# Mutating a nanobody against a BLUF domain protein

The target was a BLUF domain protein from Hymenobacter, with the sequence: MHHLIYLSTPSHALTDAELGELLRSARARNAELNVTGMLFYGPGHFLQLLEGDELTLAALYEHIGQDARHHSLVKLADKAVVGRSFGDWAMAFRPLDPELFRYVHGYQPLEDVNLVNTGLSHADVMLLELLRTHLLGPQAD

The starting nanobody, numbered sequentially along its chain, was: QVQLQESGGGLVQAGGSLRLSCAVSGITVSTYVMYWYRQAPGKQRELVAIIFSDGFTYYADSAKGRFTISRDNTKNTVYLQMDNLKPEDTAVYYCNAKRGTTSYWGQGTQVTVSS

This is the structural model for those sequences.
Amino acid sequence: MHHLIYLSTPSHALTDAELGELLRSARARNAELNVTGMLFYGPGHFLQLLEGDELTLAALYEHIGQDARHHSLVKLADKAVVGRSFGDWAMAFRPLDPELFRYVHGYQPLEDVNLVNTGLSHADVMLLELLRTHLLGPQAD
Amino acid sequence: QVQLQESGGGLVQAGGSLRLSCAVSGITVSTYVMYWYRQAPGKQRELVAIIFSDGFTYYADSAKGRFTISRDNTKNTVYLQMDNLKPEDTAVYYCNAKRGTTSYWGQGTQVTVSS
């Protein structure tokens, strides 16, 4: 079991429709690859943790790097882990209209994500919480 | 019920080319992630190439620029074109199909590259 954490810059501020399409397409692809984790979105930043087979994650990261919806990818972690910390793959963000996502599988409000109970290391939780708070918060611009 | 059958291996001189085929029955290859692996005697099995269900391709460093993975959905077959072969490419080559936690393997085909 392996996990990979990266930060990247969206090519533009995504609309609710674009976020919904990203959620749907990425969730389907990641389920196909047996990849779990979470993608966080805020204006100006993507932050993603991926869990799965090491070689699958390497190939997926290269595939993700060619996605035109973002650029300037920075790998923050790439290491072996004892097991999965997430049950599936989900996306956390603040939509303009939250009612569009009320019943959408894989959506979480950005503020509702609880990383402490996931089984991640304390260092990984601190990293993700720091970045979520400082880069994806309401004042992140 | 599900069968992956590799063919196209053999003996070839260094600098030569081979095209491996993986004929698949019992599943539809376009809905799976398809892999080529290889294993030389005394070594661990290693990745060579991947083709994702959406057609995106990925290559191990040892294969980049020399090998090409492709898929023919009408024949339900995956290919590995291997060009500029080197003696270190000598191995048994395996086809693998994965989707979620499901995985199927072929029996392998021998590729031998003489110097």

All structures and binding outcomes here were computed, and none was measured.

Round 1. Gly100, in the nanobody's CDR3 loop, was mutated to Ala. The glycine had formed a backbone-to-backbone hydrogen bond with the target's Glu32. The mutant was predicted to bind more weakly, and the starting design remained the baseline. No reliable binding pose emerged. Glycine permits close approaches and unusual backbone angles, so even an added methyl group may have interfered.

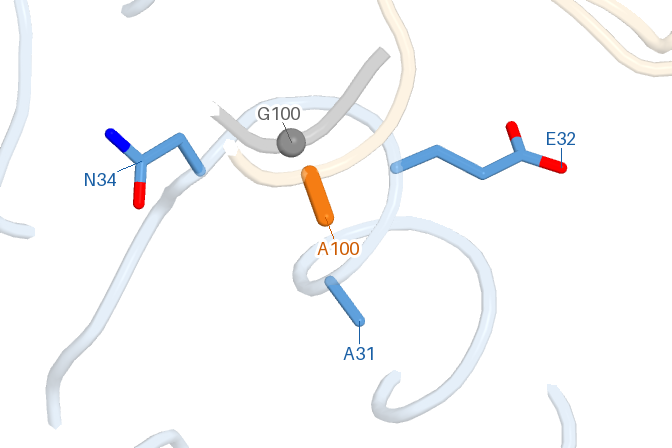
Gly100 to Ala near target Ala31, Glu32 and Asn34, with the old side chain gray, the new one orange and target residues blue. These views use one predicted model apiece and draw its polar contacts as dashes; the text counts only contacts that most of the models share.

Round 2. Phe56 to Glu changed a CDR2 residue that lay against Glu62, His63 and Gln66 on a target helix. Predicted binding weakened, and Phe56 stayed. The mutant could not be placed with confidence, but it had exchanged a broad ring for a negative charge, probably an unwelcome neighbour for Glu62.

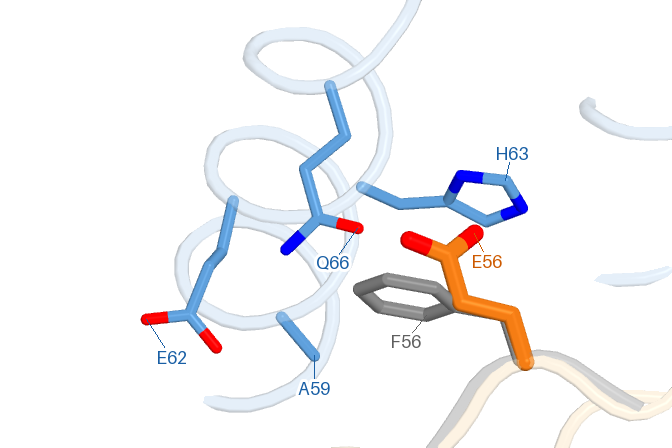
Phe56 to Glu, overlaid on the baseline pose, with target Ala59, Glu62, His63 and Gln66.

Round 3. Gly100 to Arg put a long, positive side chain where the backbone bonded to the target's Glu32. This design was predicted to bind more weakly and was set aside. Its pose was uncertain. Arginine can pair with glutamate, but any such attraction apparently failed to make up for losing glycine.

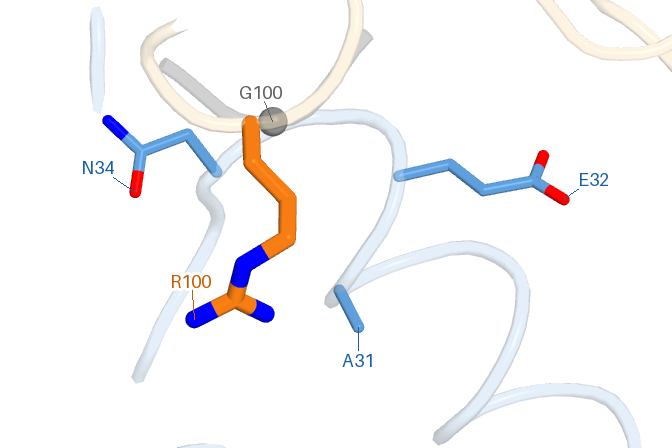
Gly100 to Arg, shown with target Ala31, Glu32 and Asn34.

Round 4. Phe56 to Met replaced the ring resting on the target's Glu62, His63 and Gln66 with a flexible, nonpolar chain. Weaker binding was predicted, so the baseline stood. The model offered no dependable arrangement of the complex. Hydrophobicity alone seemed insufficient here, suggesting that the flat shape of phenylalanine mattered.

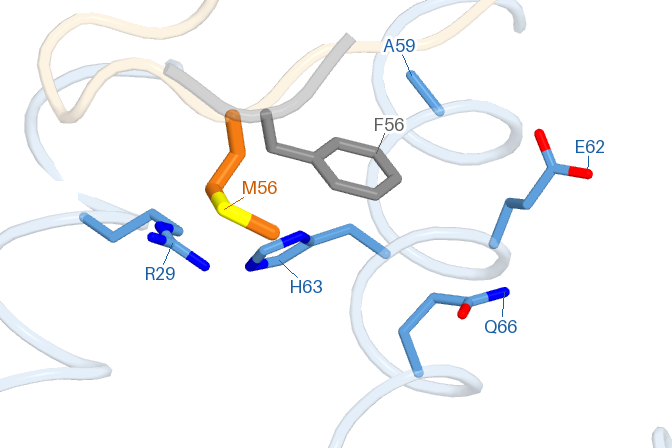
Phe56 to Met among target Arg29, Ala59, Glu62, His63 and Gln66.

Round 5. Gly100 to Glu introduced an acid at the backbone link to the target's Glu32. The variant was predicted to bind more weakly and was dropped. Its position on the target was unresolved. Charge repulsion may have contributed, but neutral and positive replacements had also lost ground, pointing to the side chain itself as the problem.

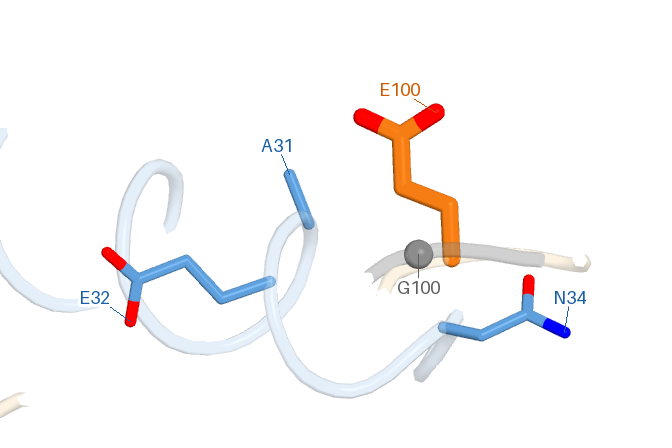
Gly100 to Glu beside target Ala31, Glu32 and Asn34.

Round 6. Phe56 to Asn offered a small amide to the target's Glu62, His63 and Gln66, which the ring had covered. The prediction was for weaker binding, and phenylalanine was retained. No trustworthy pose was found. Although these target residues are polar, they apparently gained more from a broad packing surface than from a potential hydrogen-bond partner.

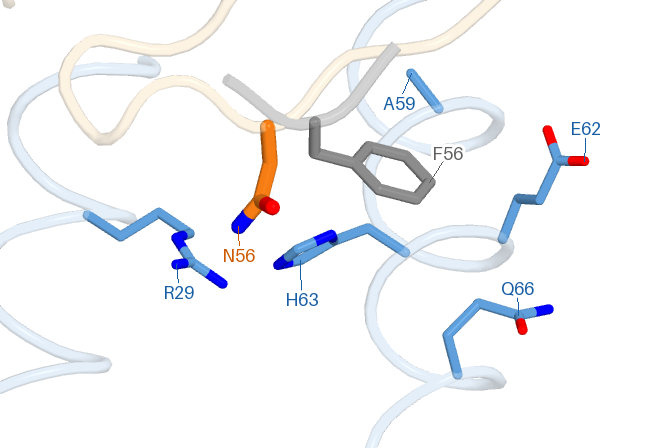
Phe56 to Asn with target Arg29, Ala59, Glu62, His63 and Gln66.

Round 7. Ile50 to Phe enlarged a CDR2 residue that only grazed the target's Ala59. The mutant was predicted to bind more weakly, leaving Ile50 in place. Its contacts could not be assigned reliably. A light contact need not mean spare room, and the ring may have crowded the target or neighbouring nanobody residues.

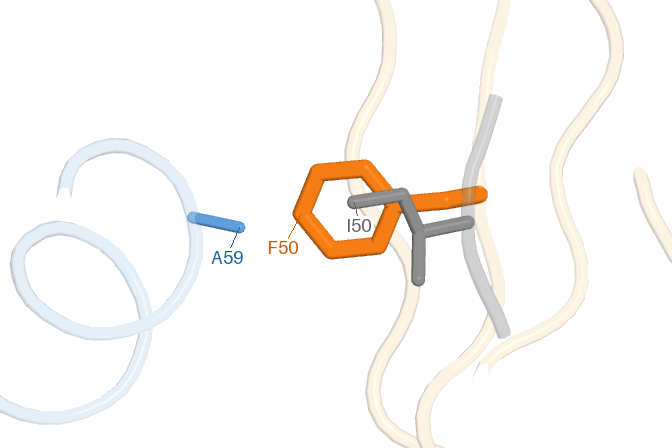
Ile50 to Phe next to target Ala59.

Round 8. Phe52 to Met altered a CDR2 residue packed against the target's Leu33, Ala59 and His63. This mutant was predicted to bind more tightly and became the baseline. Methionine kept the contacts with Leu33 and Ala59, though not with His63, so added contact did not explain the gain. Its flexible chain may have fitted more comfortably between these helical residues than the rigid ring.

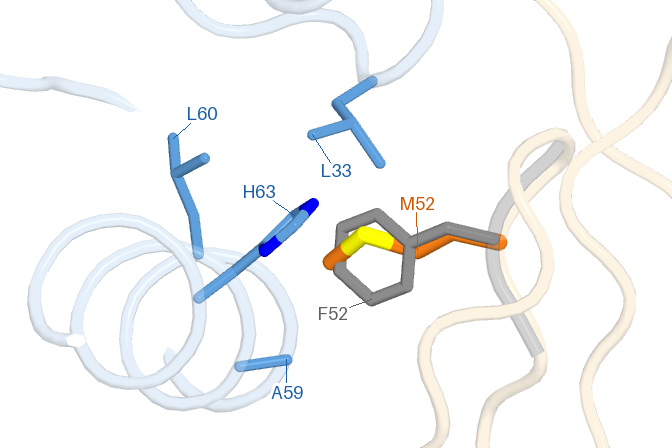
Phe52 to Met among target Leu33, Ala59, Leu60 and His63.

Round 9. In the Met52 baseline, Gly100 to Pro constrained the backbone that hydrogen-bonded to the target's Glu32. Predicted binding was far weaker, and glycine stayed. The complex had no well-defined pose. Proline restricts backbone angles and lacks an amide hydrogen, and either property could have disrupted the link.

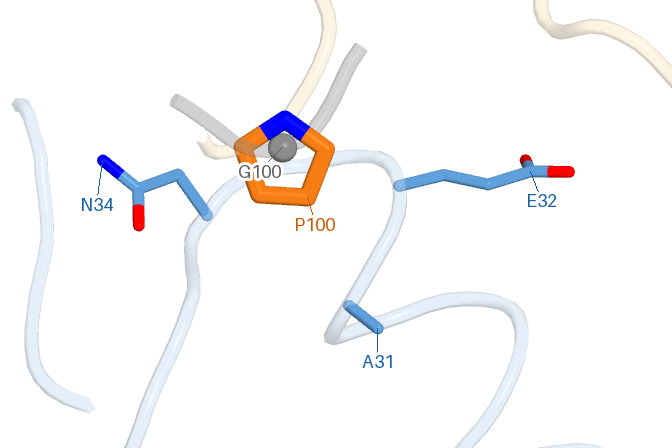
Gly100 to Pro near target Ala31, Glu32 and Asn34.

Round 10. Arg99 to Lys kept the positive charge of a CDR3 residue that just brushed the target's Glu32. The design was predicted to bind more weakly and was not carried forward. Lysine made the same marginal contact, leaving the difference unexplained by contacts alone. The loss of arginine's flat end group was one possible cause.

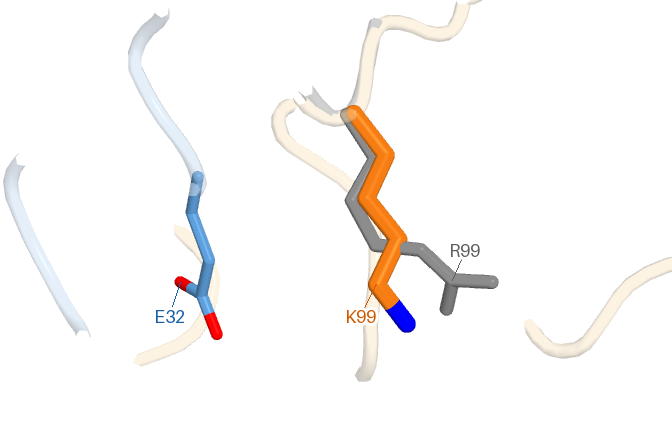
Arg99 to Lys beside target Glu32.

Round 11. Met52 to Trp placed the largest aromatic side chain where methionine met the target's Leu33 and Ala59. Much weaker binding was predicted, so Met52 was kept. The mutant could not be positioned reliably. Since methionine had already outperformed phenylalanine, a still larger rigid group probably exceeded the available space.

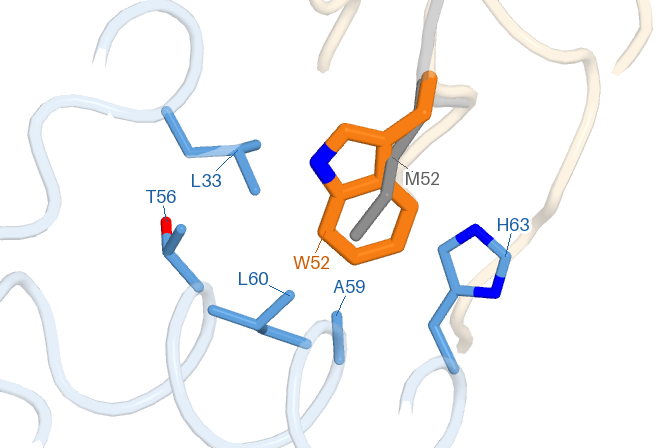
Met52 to Trp, superimposed on the baseline pose, with target Leu33, Thr56, Ala59, Leu60 and His63.

Round 12. Arg99 to Tyr exchanged the charged residue skimming the target's Glu32 for an aromatic one. The result was predicted to bind more tightly, and Tyr99 joined Met52 in the baseline. Tyrosine packed against Glu32, while the nanobody's Ser53 gained a backbone hydrogen bond to that same residue. Covering the glutamate seemed more useful than placing an opposite charge loosely nearby.

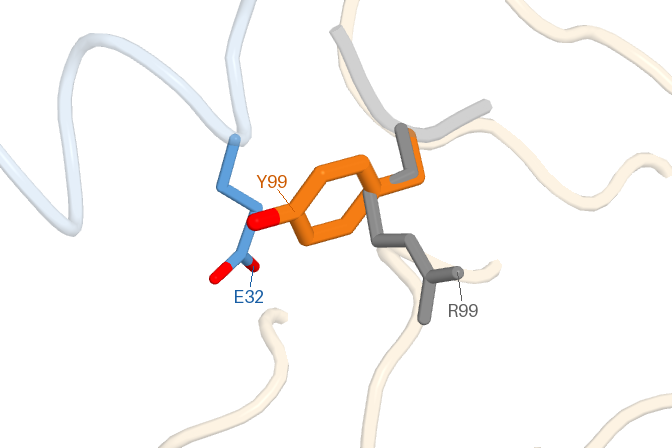
Arg99 to Tyr with target Glu32.

Round 13. Tyr58 to Asp shortened a CDR2 residue that lay across the target's Ala58, Ala59 and Glu62. The mutant was predicted to bind far more weakly, and the baseline was unchanged. Aspartate packed only against Ala59 and brought its negative charge close to Glu62, while the backbone bond between nanobody Ser53 and target Glu32 disappeared. Lost packing and repulsion probably acted together.

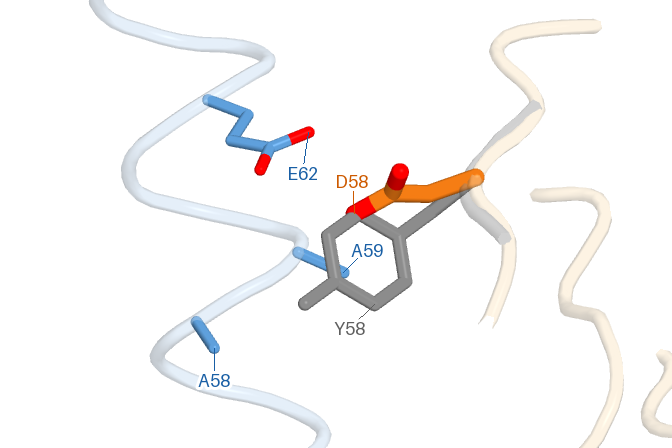
Tyr58 to Asp facing target Ala58, Ala59 and Glu62.

Round 14. Ser53 to Val changed a CDR2 residue that held the target's Glu32 through both side-chain and backbone hydrogen bonds. Tighter binding was predicted, and Val53 was carried forward with Met52 and Tyr99. Valine packed against Glu32 in place of those bonds, and the nanobody's Asp54 gained packing against the target's His63. Exposed hydrogen bonds compete with water, so a snug nonpolar contact may have been worth more.

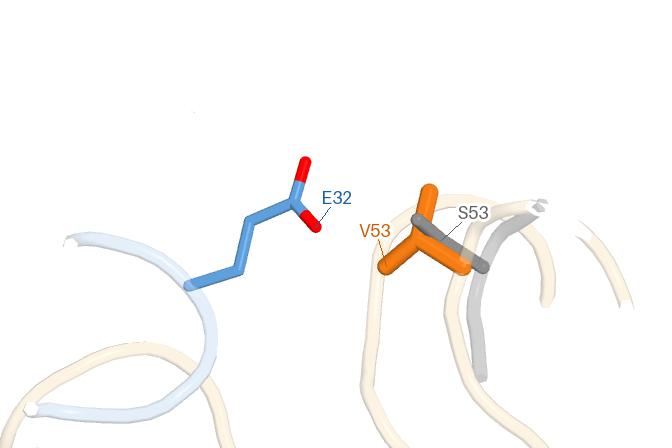
Ser53 to Val beside target Glu32.

Round 15. Tyr35 to Phe removed the hydroxyl from a CDR1 residue that hydrogen-bonded to the target's Thr56. The design was predicted to bind much more weakly, so tyrosine stayed. No convincing pose remained. Because the ring was preserved, the loss pointed to the hydroxyl and its bond, which seemed much less dispensable than those of Ser53.

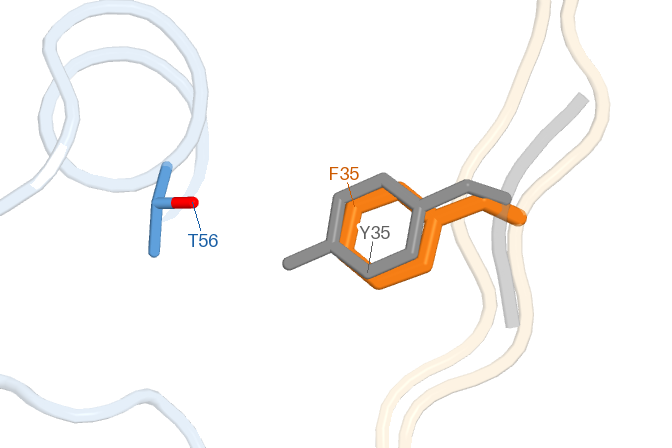
Tyr35 to Phe near target Thr56.

Round 16. Met52 to Val shortened a side chain that, in the current baseline, touched the target's His63 as well as Leu33 and Ala59. Predicted binding fell sharply, and methionine was retained. The mutant's placement was uncertain. Short, branched valine probably could not span this site, which appeared to need reach without excessive bulk.

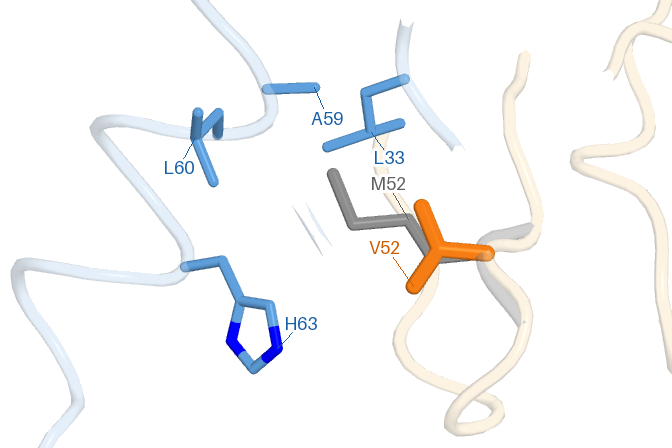
Met52 to Val, overlaid on the baseline pose, with target Leu33, Ala59, Leu60 and His63.

Round 17. Phe56 to His set a smaller, polar ring against the target's Glu62, His63 and Gln66, where phenylalanine had packed. It was predicted to bind far more weakly and was discarded. The model gave no secure pose. Taken with the glutamate, methionine and asparagine mutants, this suggested that the site preferred a ring that was both broad and nonpolar.

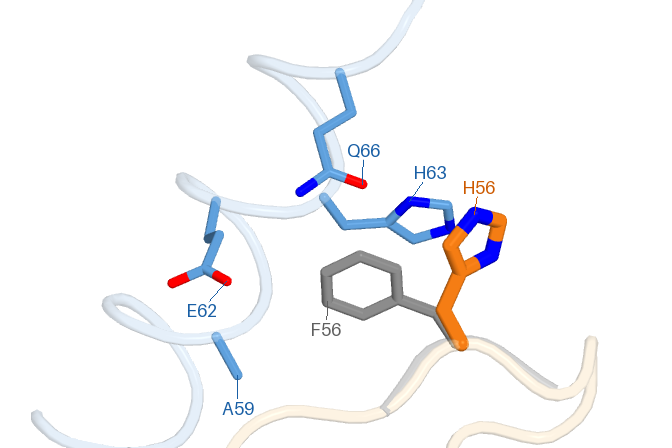
Phe56 to His, laid onto the baseline pose, with target Ala59, Glu62, His63 and Gln66.

Round 18. Val53 to Phe enlarged the nonpolar residue resting on the target's Glu32. Far weaker binding was predicted, and Val53 was kept. The complex could not be modelled with confidence. The position had accommodated serine and favored valine, so the ring was probably too large.

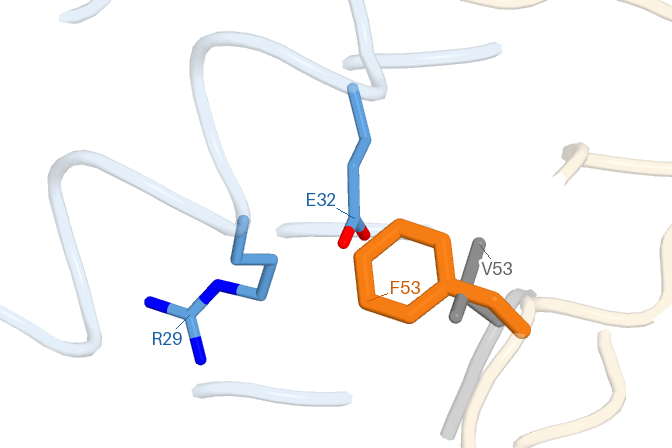
Val53 to Phe, superimposed on the baseline pose, with target Arg29 and Glu32.

The best design overall came from round 14 and carried Phe52 to Met, Arg99 to Tyr and Ser53 to Val. It was predicted to bind far more tightly than the starting nanobody, although its interface was modelled with only moderate confidence.

Its sequence was: QVQLQESGGGLVQAGGSLRLSCAVSGITVSTYVMYWYRQAPGKQRELVAIIMVDGFTYYADSAKGRFTISRDNTKNTVYLQMDNLKPEDTAVYYCNAKYGTTSYWGQGTQVTVSS

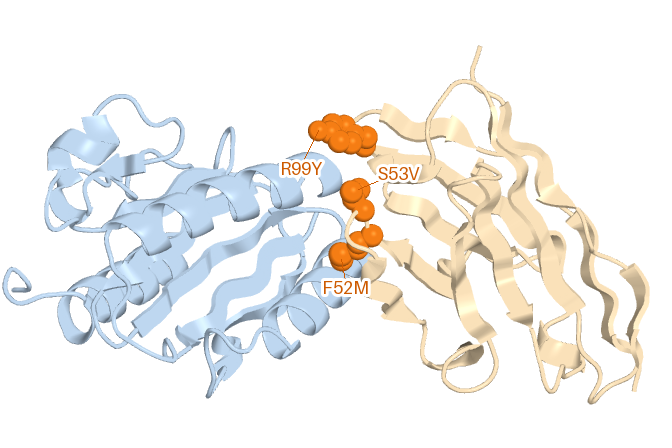
The whole final complex, with the target pale blue, the nanobody pale orange and the side chains that differ from the start as orange spheres.

The predictions favored a binder that covered the target's helical surface with closely fitted, mostly uncharged side chains. Around target Glu32, they favored compact Val53, aromatic Tyr99 and Gly100 with its backbone hydrogen bond. Target Leu33, Ala59 and His63 were best served by a long, flexible, nonpolar Met52. The stretch from target Ala58 to Gln66 suited the broad rings of Phe56 and Tyr58, while target Thr56 called for the hydroxyl of Tyr35. The nanobody's Val33 also packed against Glu32 and Leu33, its Leu47 against Leu55, and its Asp54 hydrogen-bonded to His63, but these positions were never varied.

The predictions argued against replacing Gly100, placing acids at nanobody positions 56 or 58 near target Glu62, or removing the Tyr35 hydroxyl. They also disfavored bulky rings at positions 50, 52 and 53, a short branched residue at 52, lysine at 99, and a flexible or polar substitute for Phe56. Nonpolar packing was favored where the side chain's size and shape appeared to match the space available.